The binder covers a largely hydrophobic surface of its target, an SRPBCC family protein from Gammaproteobacteria. A helix bearing leucines and a phenylalanine runs beside proline-containing loops, with arginine and lysine side chains among the nonpolar ones.

Target sequence: MFAAKIERVIDKPIQDVFRLLSDHANYTDYPGVERAELLEEGTNERNGKGALRVIGAGPLEFVERITAFERPFRMDYHIESAKPFHIEHTKGEIKLIQQGSGTKVVWETAGYFTLPILGPLFDRLLQAKIGSAFGGILKGIANK

The starting design is a 73-residue minibinder with three helices: ELIIYLILALNGGGGKLSREDIKRIVSFMRNMFSSSDDDNDSDDDDDDEDDEEEIEEILDEMLETLYELAEKQ

This is the structural model for those sequences.
């Protein structure tokens, strides 16, 4: 099982940070993200609840549904499918908290690879990289 | 490809993993999780160094596990 909670304070207003975090089709602006597409629009907002996105990060490709969208405080997502290895995604939560003139981002994820025998090793590999992957995205947002 | 072949072999799909296939799979995984493909001597944050040691340990365990599975075929 992989599980991570990444926290970072970004020196930008909370509305700007949320807009950048929810800008699904432009995630290729960030290091490690090689593909980003919006496959289906949300029900009330283009990028909001019900939106379906593809995020390609290194060798992995995730198809993710936005499951909660509370501008500017919270966005939840669920990995519906992944390639080349299948994942059961149990938590995908991004929360924003105004902190002075800046924004604290709390990004949580959890799940496991379903591949028999090797799944736990793939969980450990992803666990080792989640911090730098999410941190790279948040650093990229901070520098916009 | 190799990853689909691995999945089929582990699920009893009739394919056999050679040592050469195992090496290719582990090399592929190493490239996937390595942060050193752009090996330039300057301008790096230090927050990735612990990841690389842990990743190499995990890949070594994966290699051993795959070799053991291949020998049981």
């Amino acid at each position: 099982m992989f599980a991570a909670k990444i926290e970072r304070v970004i020196d930008k207003p909370i509305q700007d940070v949320f807009r950048l975090l929810s800008d699904h089709a432009n995630y290729t602006d960030y290091p490690g993200v090689e593909r980003a597409e919006l496959l289906e629009e949300g029900t009330n907002e283009r990028n909001g609840k019900g939106a379906l996105r593809v995020i390609g990060a290194g060798p992995l490709e995730f198809v993710e549904r936005i499951t909660a969208f509370e501008r500017p405080f919270r966005m939840d997502y669920h990995i519906e499918s992944a390639k080349p290895f299948h994942i059961e995604h149990t938590k995908g939560e991004i929360k924003l908290i105004q902190q002075g003139s800046g924004t604290k981002v709390v990004w949580e994820t959890a799940g496991y690879f379903t591949l028999p025998i090797l799944g736990p090793l793939f969980d450990r590999l992803l666990q080792a990289k989640i911090g730098s992957a999410f941190g790279g995205i948040l650093k990229g947002i901070a520098n916009k | 490809e190799l990853i689909i072949y691995l999945i089929l072999a582990l699920n009893g799909g009739g394919g056999k993993l050679s040592r050469e296939d195992i090496k290719r799979i582990v090399s592929f995984m190493r490239n996937m999780f390595s942060s050193s493909d752009d090996d330039n001597d300057s301008d790096d944050d230090d927050d990735d160094e612990d990841d690389e040691e842990e990743i190499e340990e995990i890949l070594d365990e994966m290699l051993e596990t795959l070799y053991e599975l291949a020998e049981k075929q």

All structures and outcomes here come from computation, not measurement. Each step edits the current lead, meaning the best binder design so far.

## Step 1: Position 4

The first edit is I to V at position 4, in helix 1, where the isoleucine has no lasting contact with the target. Neither the starting design nor the variant is predicted to be the better binder, and the edit is dropped. Valine also stays clear of the target, so the missing methyl group probably matters little.

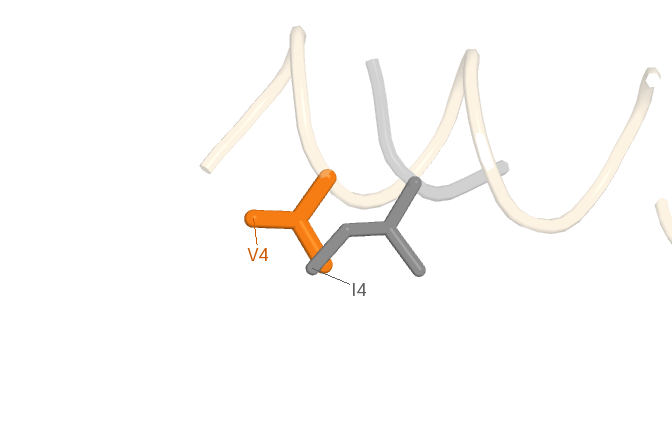
I to V at position 4, with the old side chain gray and the new one orange; target residues, blue in other close-ups, are too distant to appear. These views use one predicted model apiece and draw its polar contacts as dashes; some don't hold up in repeat predictions, and the text doesn't count them.

## Step 2: Position 59

L to E at position 59 replaces a helix 3 leucine that rests against target L125. The model estimates diminished binding, and leucine stays. The variant cannot be placed reliably on the target. A likely cause is the cost of putting a carboxylate, which prefers water, into a leucine-to-leucine contact.

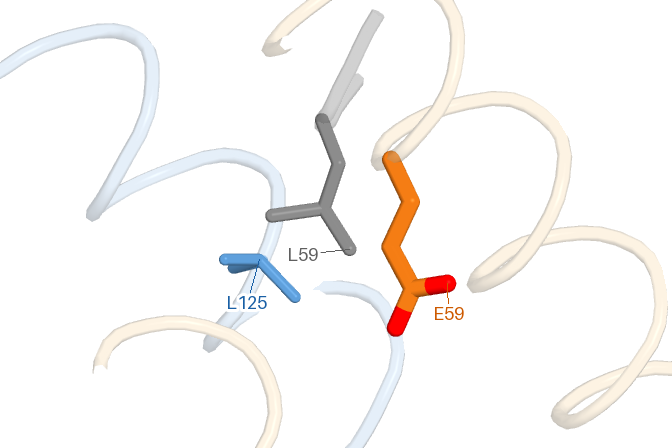
L to E at position 59, beside target L125.

## Step 3: Position 58

Consider I to V at position 58, where helix 3 meets target L121, R124 and L125. It is predicted to help binding and is carried forward. Valine keeps all three partners, while binder D48 and D50 gain salt bridges to target R8 and K129, respectively. The smaller branched side chain may let the helix settle more comfortably.

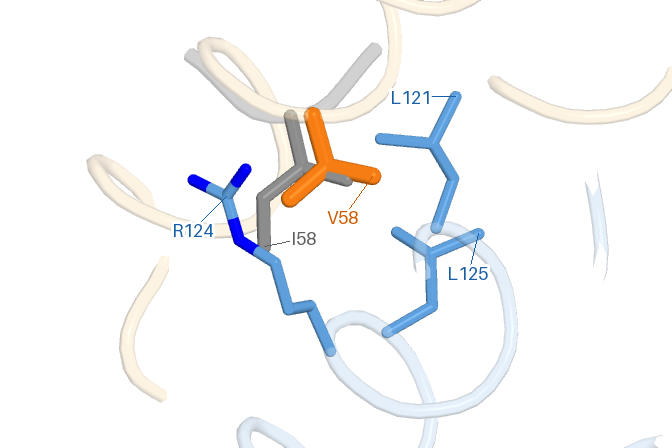
I to V at position 58, with target L121, R124 and L125.

## Step 4: Position 7

I to F at position 7 alters a helix 1 residue lying against target F85. Of the current lead and the variant, neither is the clearly better predicted binder, so isoleucine remains. Phenylalanine touches target F85 and also L115, suggesting that the site tolerates a larger hydrophobic group without rewarding it.

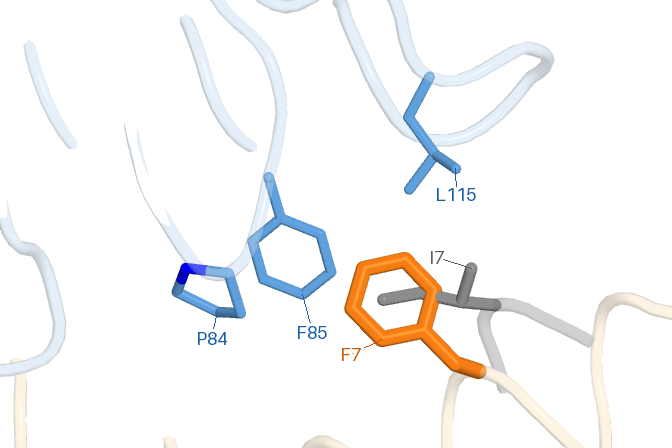
I to F at position 7, with target P84, F85 and L115.

## Step 5: Position 42

S to D at position 42 changes a loop serine that grazes target K139. Computed binding is about the same, and the edit is set aside. Despite its complementary charge, aspartate finds no stable partner, perhaps because the loop is mobile.

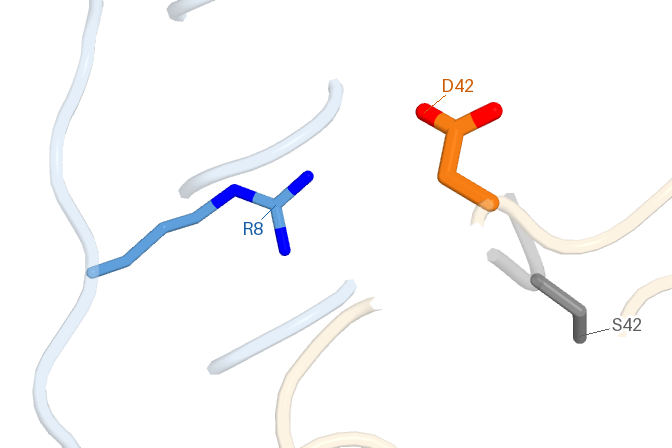
S to D at position 42, with target R8 and the old binder overlaid on the new pose.

## Step 6: Position 61

Next comes E to W at position 61, whose glutamate forms a salt bridge from helix 3 to target R124. It is predicted to hurt binding severely and is discarded. No dependable bound arrangement emerges. Tryptophan cannot supply the charge pair, and its bulk may also be hard to accommodate.

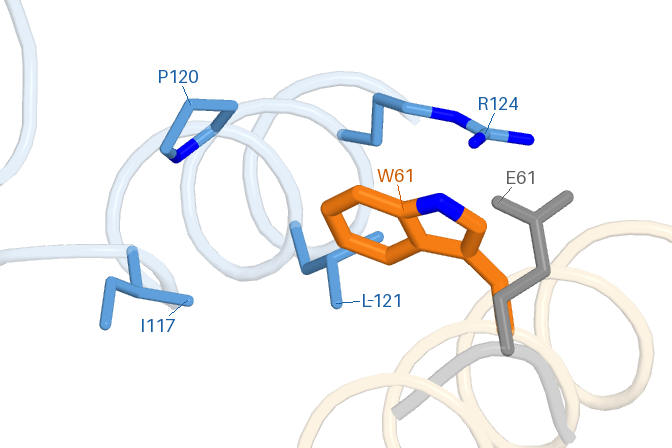
E to W at position 61, overlaid on the earlier pose, with target I117, P120, L121 and R124.

## Step 7: Position 45

D to F at position 45 replaces a helix 3 aspartate in marginal contact with target R8. The prediction favors neither design, and the current lead stands. Phenylalanine leans on target K139, but a ring against a flexible lysine probably adds little.

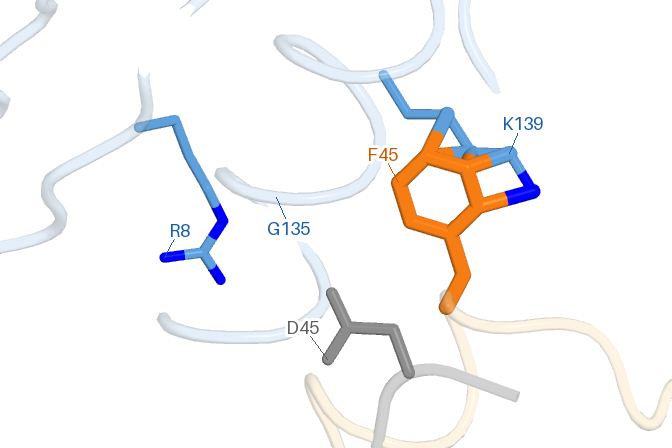
D to F at position 45, with target R8, G135 and K139.

## Step 8: Positions 65 and 70

Helix 3 receives T to K at position 65 and A to K at position 70. The threonine contacts target L118, while the alanine has no regular partner. The model estimates stronger binding, and both edits are kept.

Binder K65 only brushes target I117, L118 and L121, and binder K70 stays off the interface. Elsewhere, binder I4, I7 and N11 gain contacts with target P84, F122 and L115, respectively, as binder F33 loses target P59. Closer engagement of helix 1 may explain the gain, which cannot be assigned to either lysine alone.

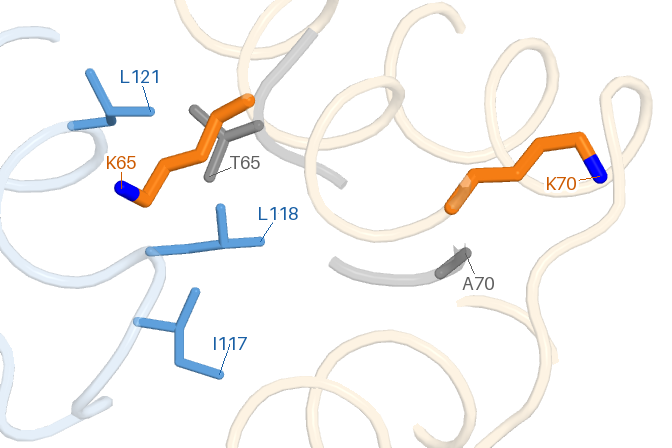
T to K at position 65 and A to K at position 70, with target I117, L118 and L121.

## Step 9: Positions 29, 35 and 51

Take three edits together: M to T at position 29, S to G at position 35 and D to A at position 51. The helix 2 methionine touches target F122, the loop serine has no steady partner, and the helix 3 aspartate meets target A128, with a hydrogen bond between their backbones. The set is predicted to help binding and joins the current lead.

Threonine still touches target F122, and alanine touches target A128 without the hydrogen bond. Binder M32 gains target L60 and binder F33 gains target F122, although binder I7 loses that phenylalanine and binder D50 loses its bridge to target K129. Better hydrophobic seating of helix 2 may outweigh the losses, but no single edit can be credited.

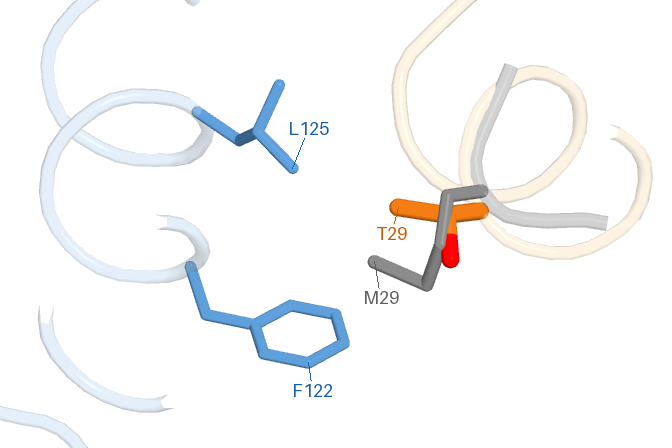
M to T at position 29, with target F122 and L125.

## Step 10: Position 8

L to E at position 8 changes a helix 1 leucine with no persistent target contact. Of the two designs, the variant is the better predicted binder and becomes the current lead. Glutamate lies against target F85, binder F28 gains target P84 and F85, and binder M32 gains target F122. Plausibly, the glutamate's methylene groups meet the ring while its charge stays in water.

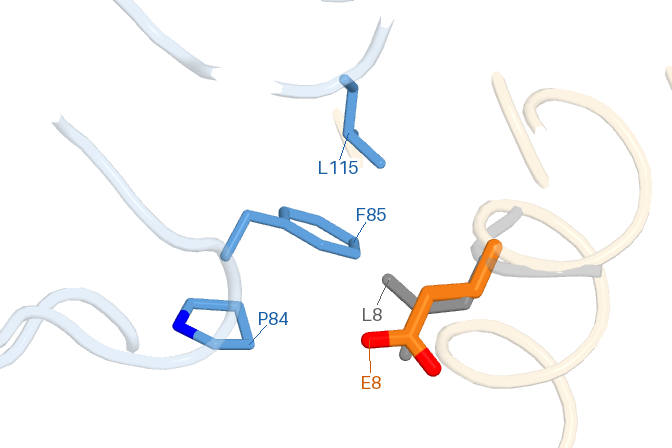
L to E at position 8, with target P84, F85 and L115.

## Step 11: Positions 11, 37 and 53

This step combines N to A at position 11, D to I at position 37 and E to A at position 53. Only the asparagine, in helix 1, engages the target, touching L115 through L118 and hydrogen bonding to the backbone of I117 and L118. Modelled binding weakens, and none of the edits is kept.

Binder A11 reaches only target L115 and P116, the other new residues stay unengaged, and binder E8, F28 and F33 each lose a contact. The missing hydrogen bonds are a likely cause, though this step does not isolate them.

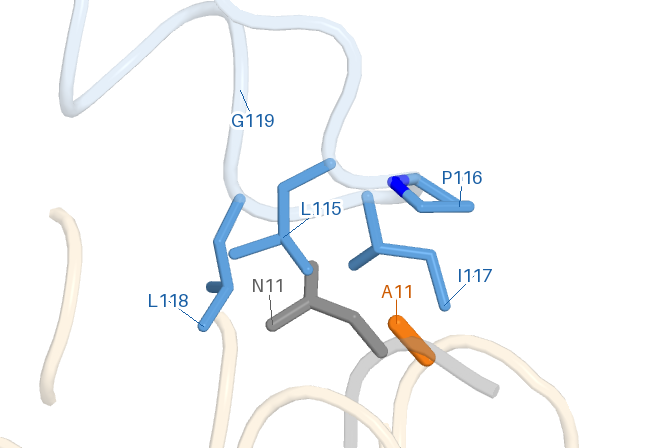
N to A at position 11, with target L115 through G119.

## Step 12: Position 51

Consider A to M at position 51, where alanine now only skims target A128. It is expected to hurt binding, so alanine stays. Methionine contacts target A128 and K129, but binder I3 and L6 replace I4 and E8 at the target's P84 and F85 patch. The longer side chain may shift the binder, buying local contact at a distant cost.

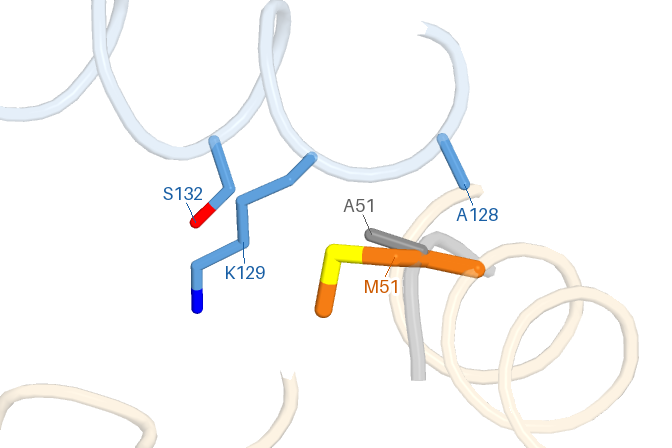
A to M at position 51, with target A128, K129 and S132.

## Step 13: Position 25

I to Y at position 25 replaces a helix 2 residue in slight contact with target L118. The current lead is by far the better predicted binder and is retained. Tyrosine makes no stable target contact, and binder I4 and E8 lose their hold on target F85 as binder I3 moves in. The large ring may disturb packing between the binder's own helices.

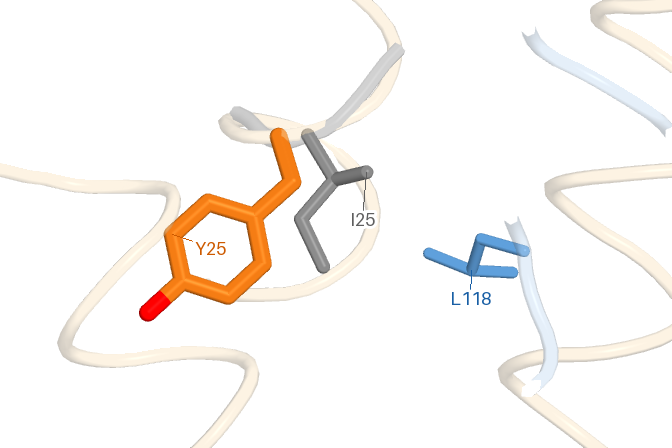
I to Y at position 25, beside target L118.

## Step 14: Position 40

N to E at position 40 alters a loop residue that just reaches target K139. The model estimates essentially unchanged binding, and asparagine remains. Glutamate has no consistent partner, again suggesting little value in more charge on this acidic loop.

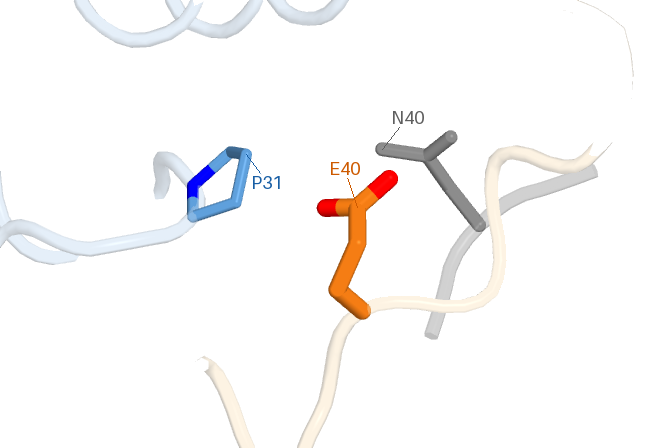
N to E at position 40, with target P31 and the old binder overlaid on the new pose.

## Step 15: Positions 11 and 32

Now pair N to A at position 11 with M to L at position 32. The asparagine bonds to the target backbone at I117 and L118, while the methionine spans target P59, L60, P84, F85 and F122. The pair is predicted to hurt binding and is dropped.

Alanine again lacks the hydrogen bonds, and leucine misses target P84 and F122, perhaps because it is shorter and less flexible. A new salt bridge from binder D43 to target K139 apparently fails to compensate. Each edit's share of the loss is unknown.

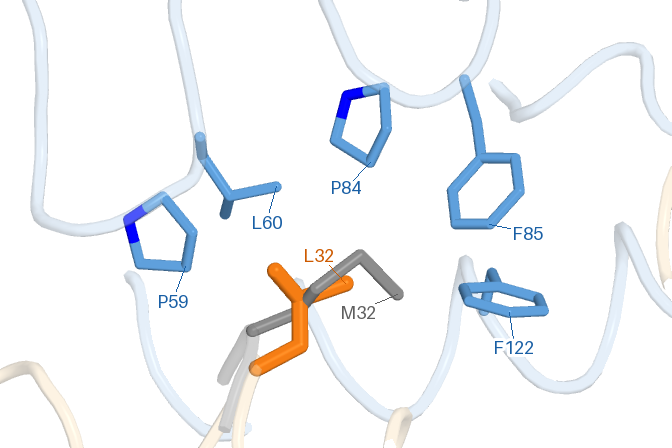
M to L at position 32, with target P59, L60, P84, F85 and F122.

## Step 16: Position 11

N to Y at position 11 changes only the asparagine that lies along target L115 through L118. Of the two designs, the current lead is predicted to bind better and stays. Tyrosine touches target L115 through I117 and hydrogen bonds to the backbone of P116 instead, while binder E8 and F28 lose target F85. Since alanine also forfeits the original bonds, a compact amide seems to suit this backbone best.

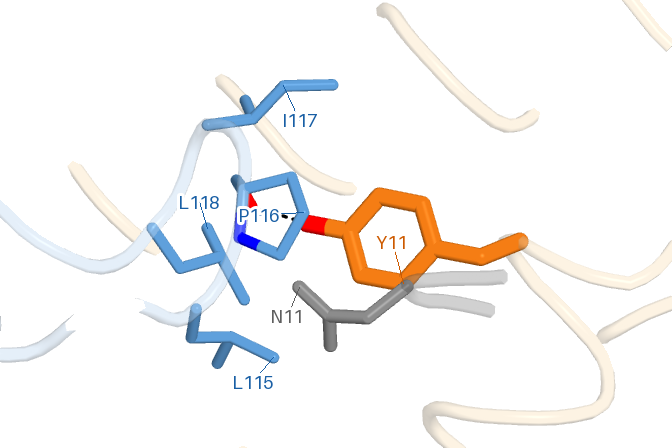
N to Y at position 11, with target L115 through L118 and the old binder overlaid on the new pose.

## Step 17: Position 61

E to R at position 61 reverses the charge of the residue paired with target R124. Computed binding falls sharply, and glutamate is retained. The variant has no trustworthy placement. Repulsion between arginines may contribute, but neutral tryptophan also fares very poorly, pointing to the lost salt bridge as the common cause.

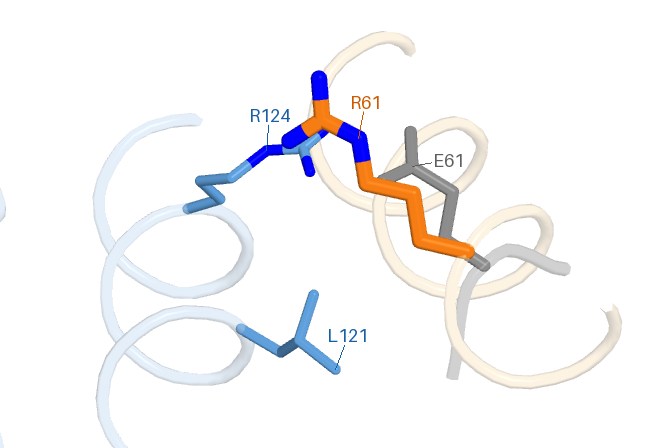
E to R at position 61, overlaid on the earlier pose, with target L121 and R124.

## Step 18: Position 58

Take V to Y at position 58, where valine sits among target L121, R124 and L125. It is predicted to hurt binding greatly, and valine stays. Tyrosine keeps target R124 and L125 but loses L121, and helix 1 contacts rearrange. Valine outperforms both isoleucine and tyrosine, suggesting that space here is limited.

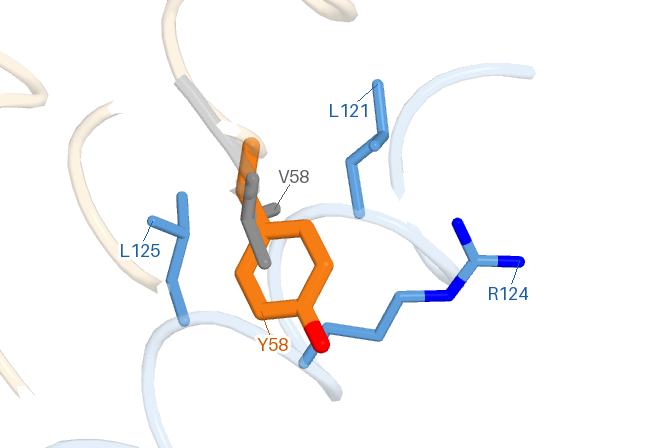
V to Y at position 58, with target L121, R124 and L125.

## What the target favors

The best design carries the edits of steps 3, 8, 9 and 10. It has a confidently modelled interface and is predicted to bind far better than the start.

Final sequence: ELIIYLIEALNGGGGKLSREDIKRIVSFTRNMFSGSDDDNDSDDDDDDEDAEEEIEEVLDEMLEKLYELKEKQ

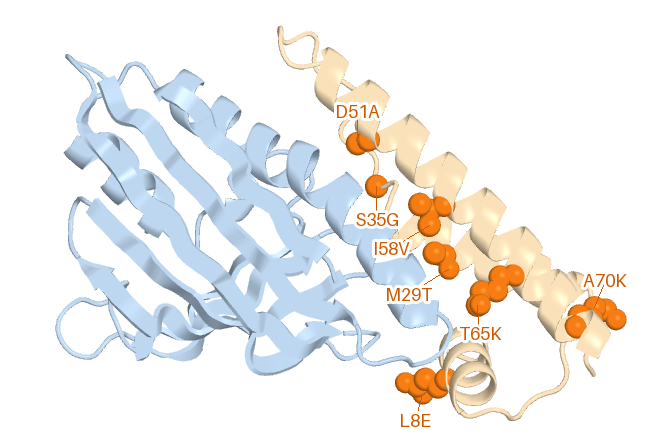
The final complex, with the target pale blue, the binder pale orange and side chains that differ from the start as orange spheres.

The predictions favor a hydrophobic face secured by two polar anchors. One is binder N11, whose amide suits the target backbone at I117 and L118. The other is an acid at binder position 61, paired with target R124. Along the target helix, binder I55, V58, L59 and M62 together cover target L121, F122 and L125, with a small branched residue preferred at position 58.

On helix 2, binder M32 and F33 supply broad nonpolar contact around target L60 and F122. Binder I4, I7, E8 and F28 gather around target F85, with glutamate favored over leucine at position 8.

The predictions argue against bulky replacements at binder positions 25, 51 and 58, an acid at position 59, and removal of either anchor. Extra acidic loop residues bring no computed benefit, and a new local contact appears to be a poor trade when it displaces helix 1 from its place against target P84 and F85.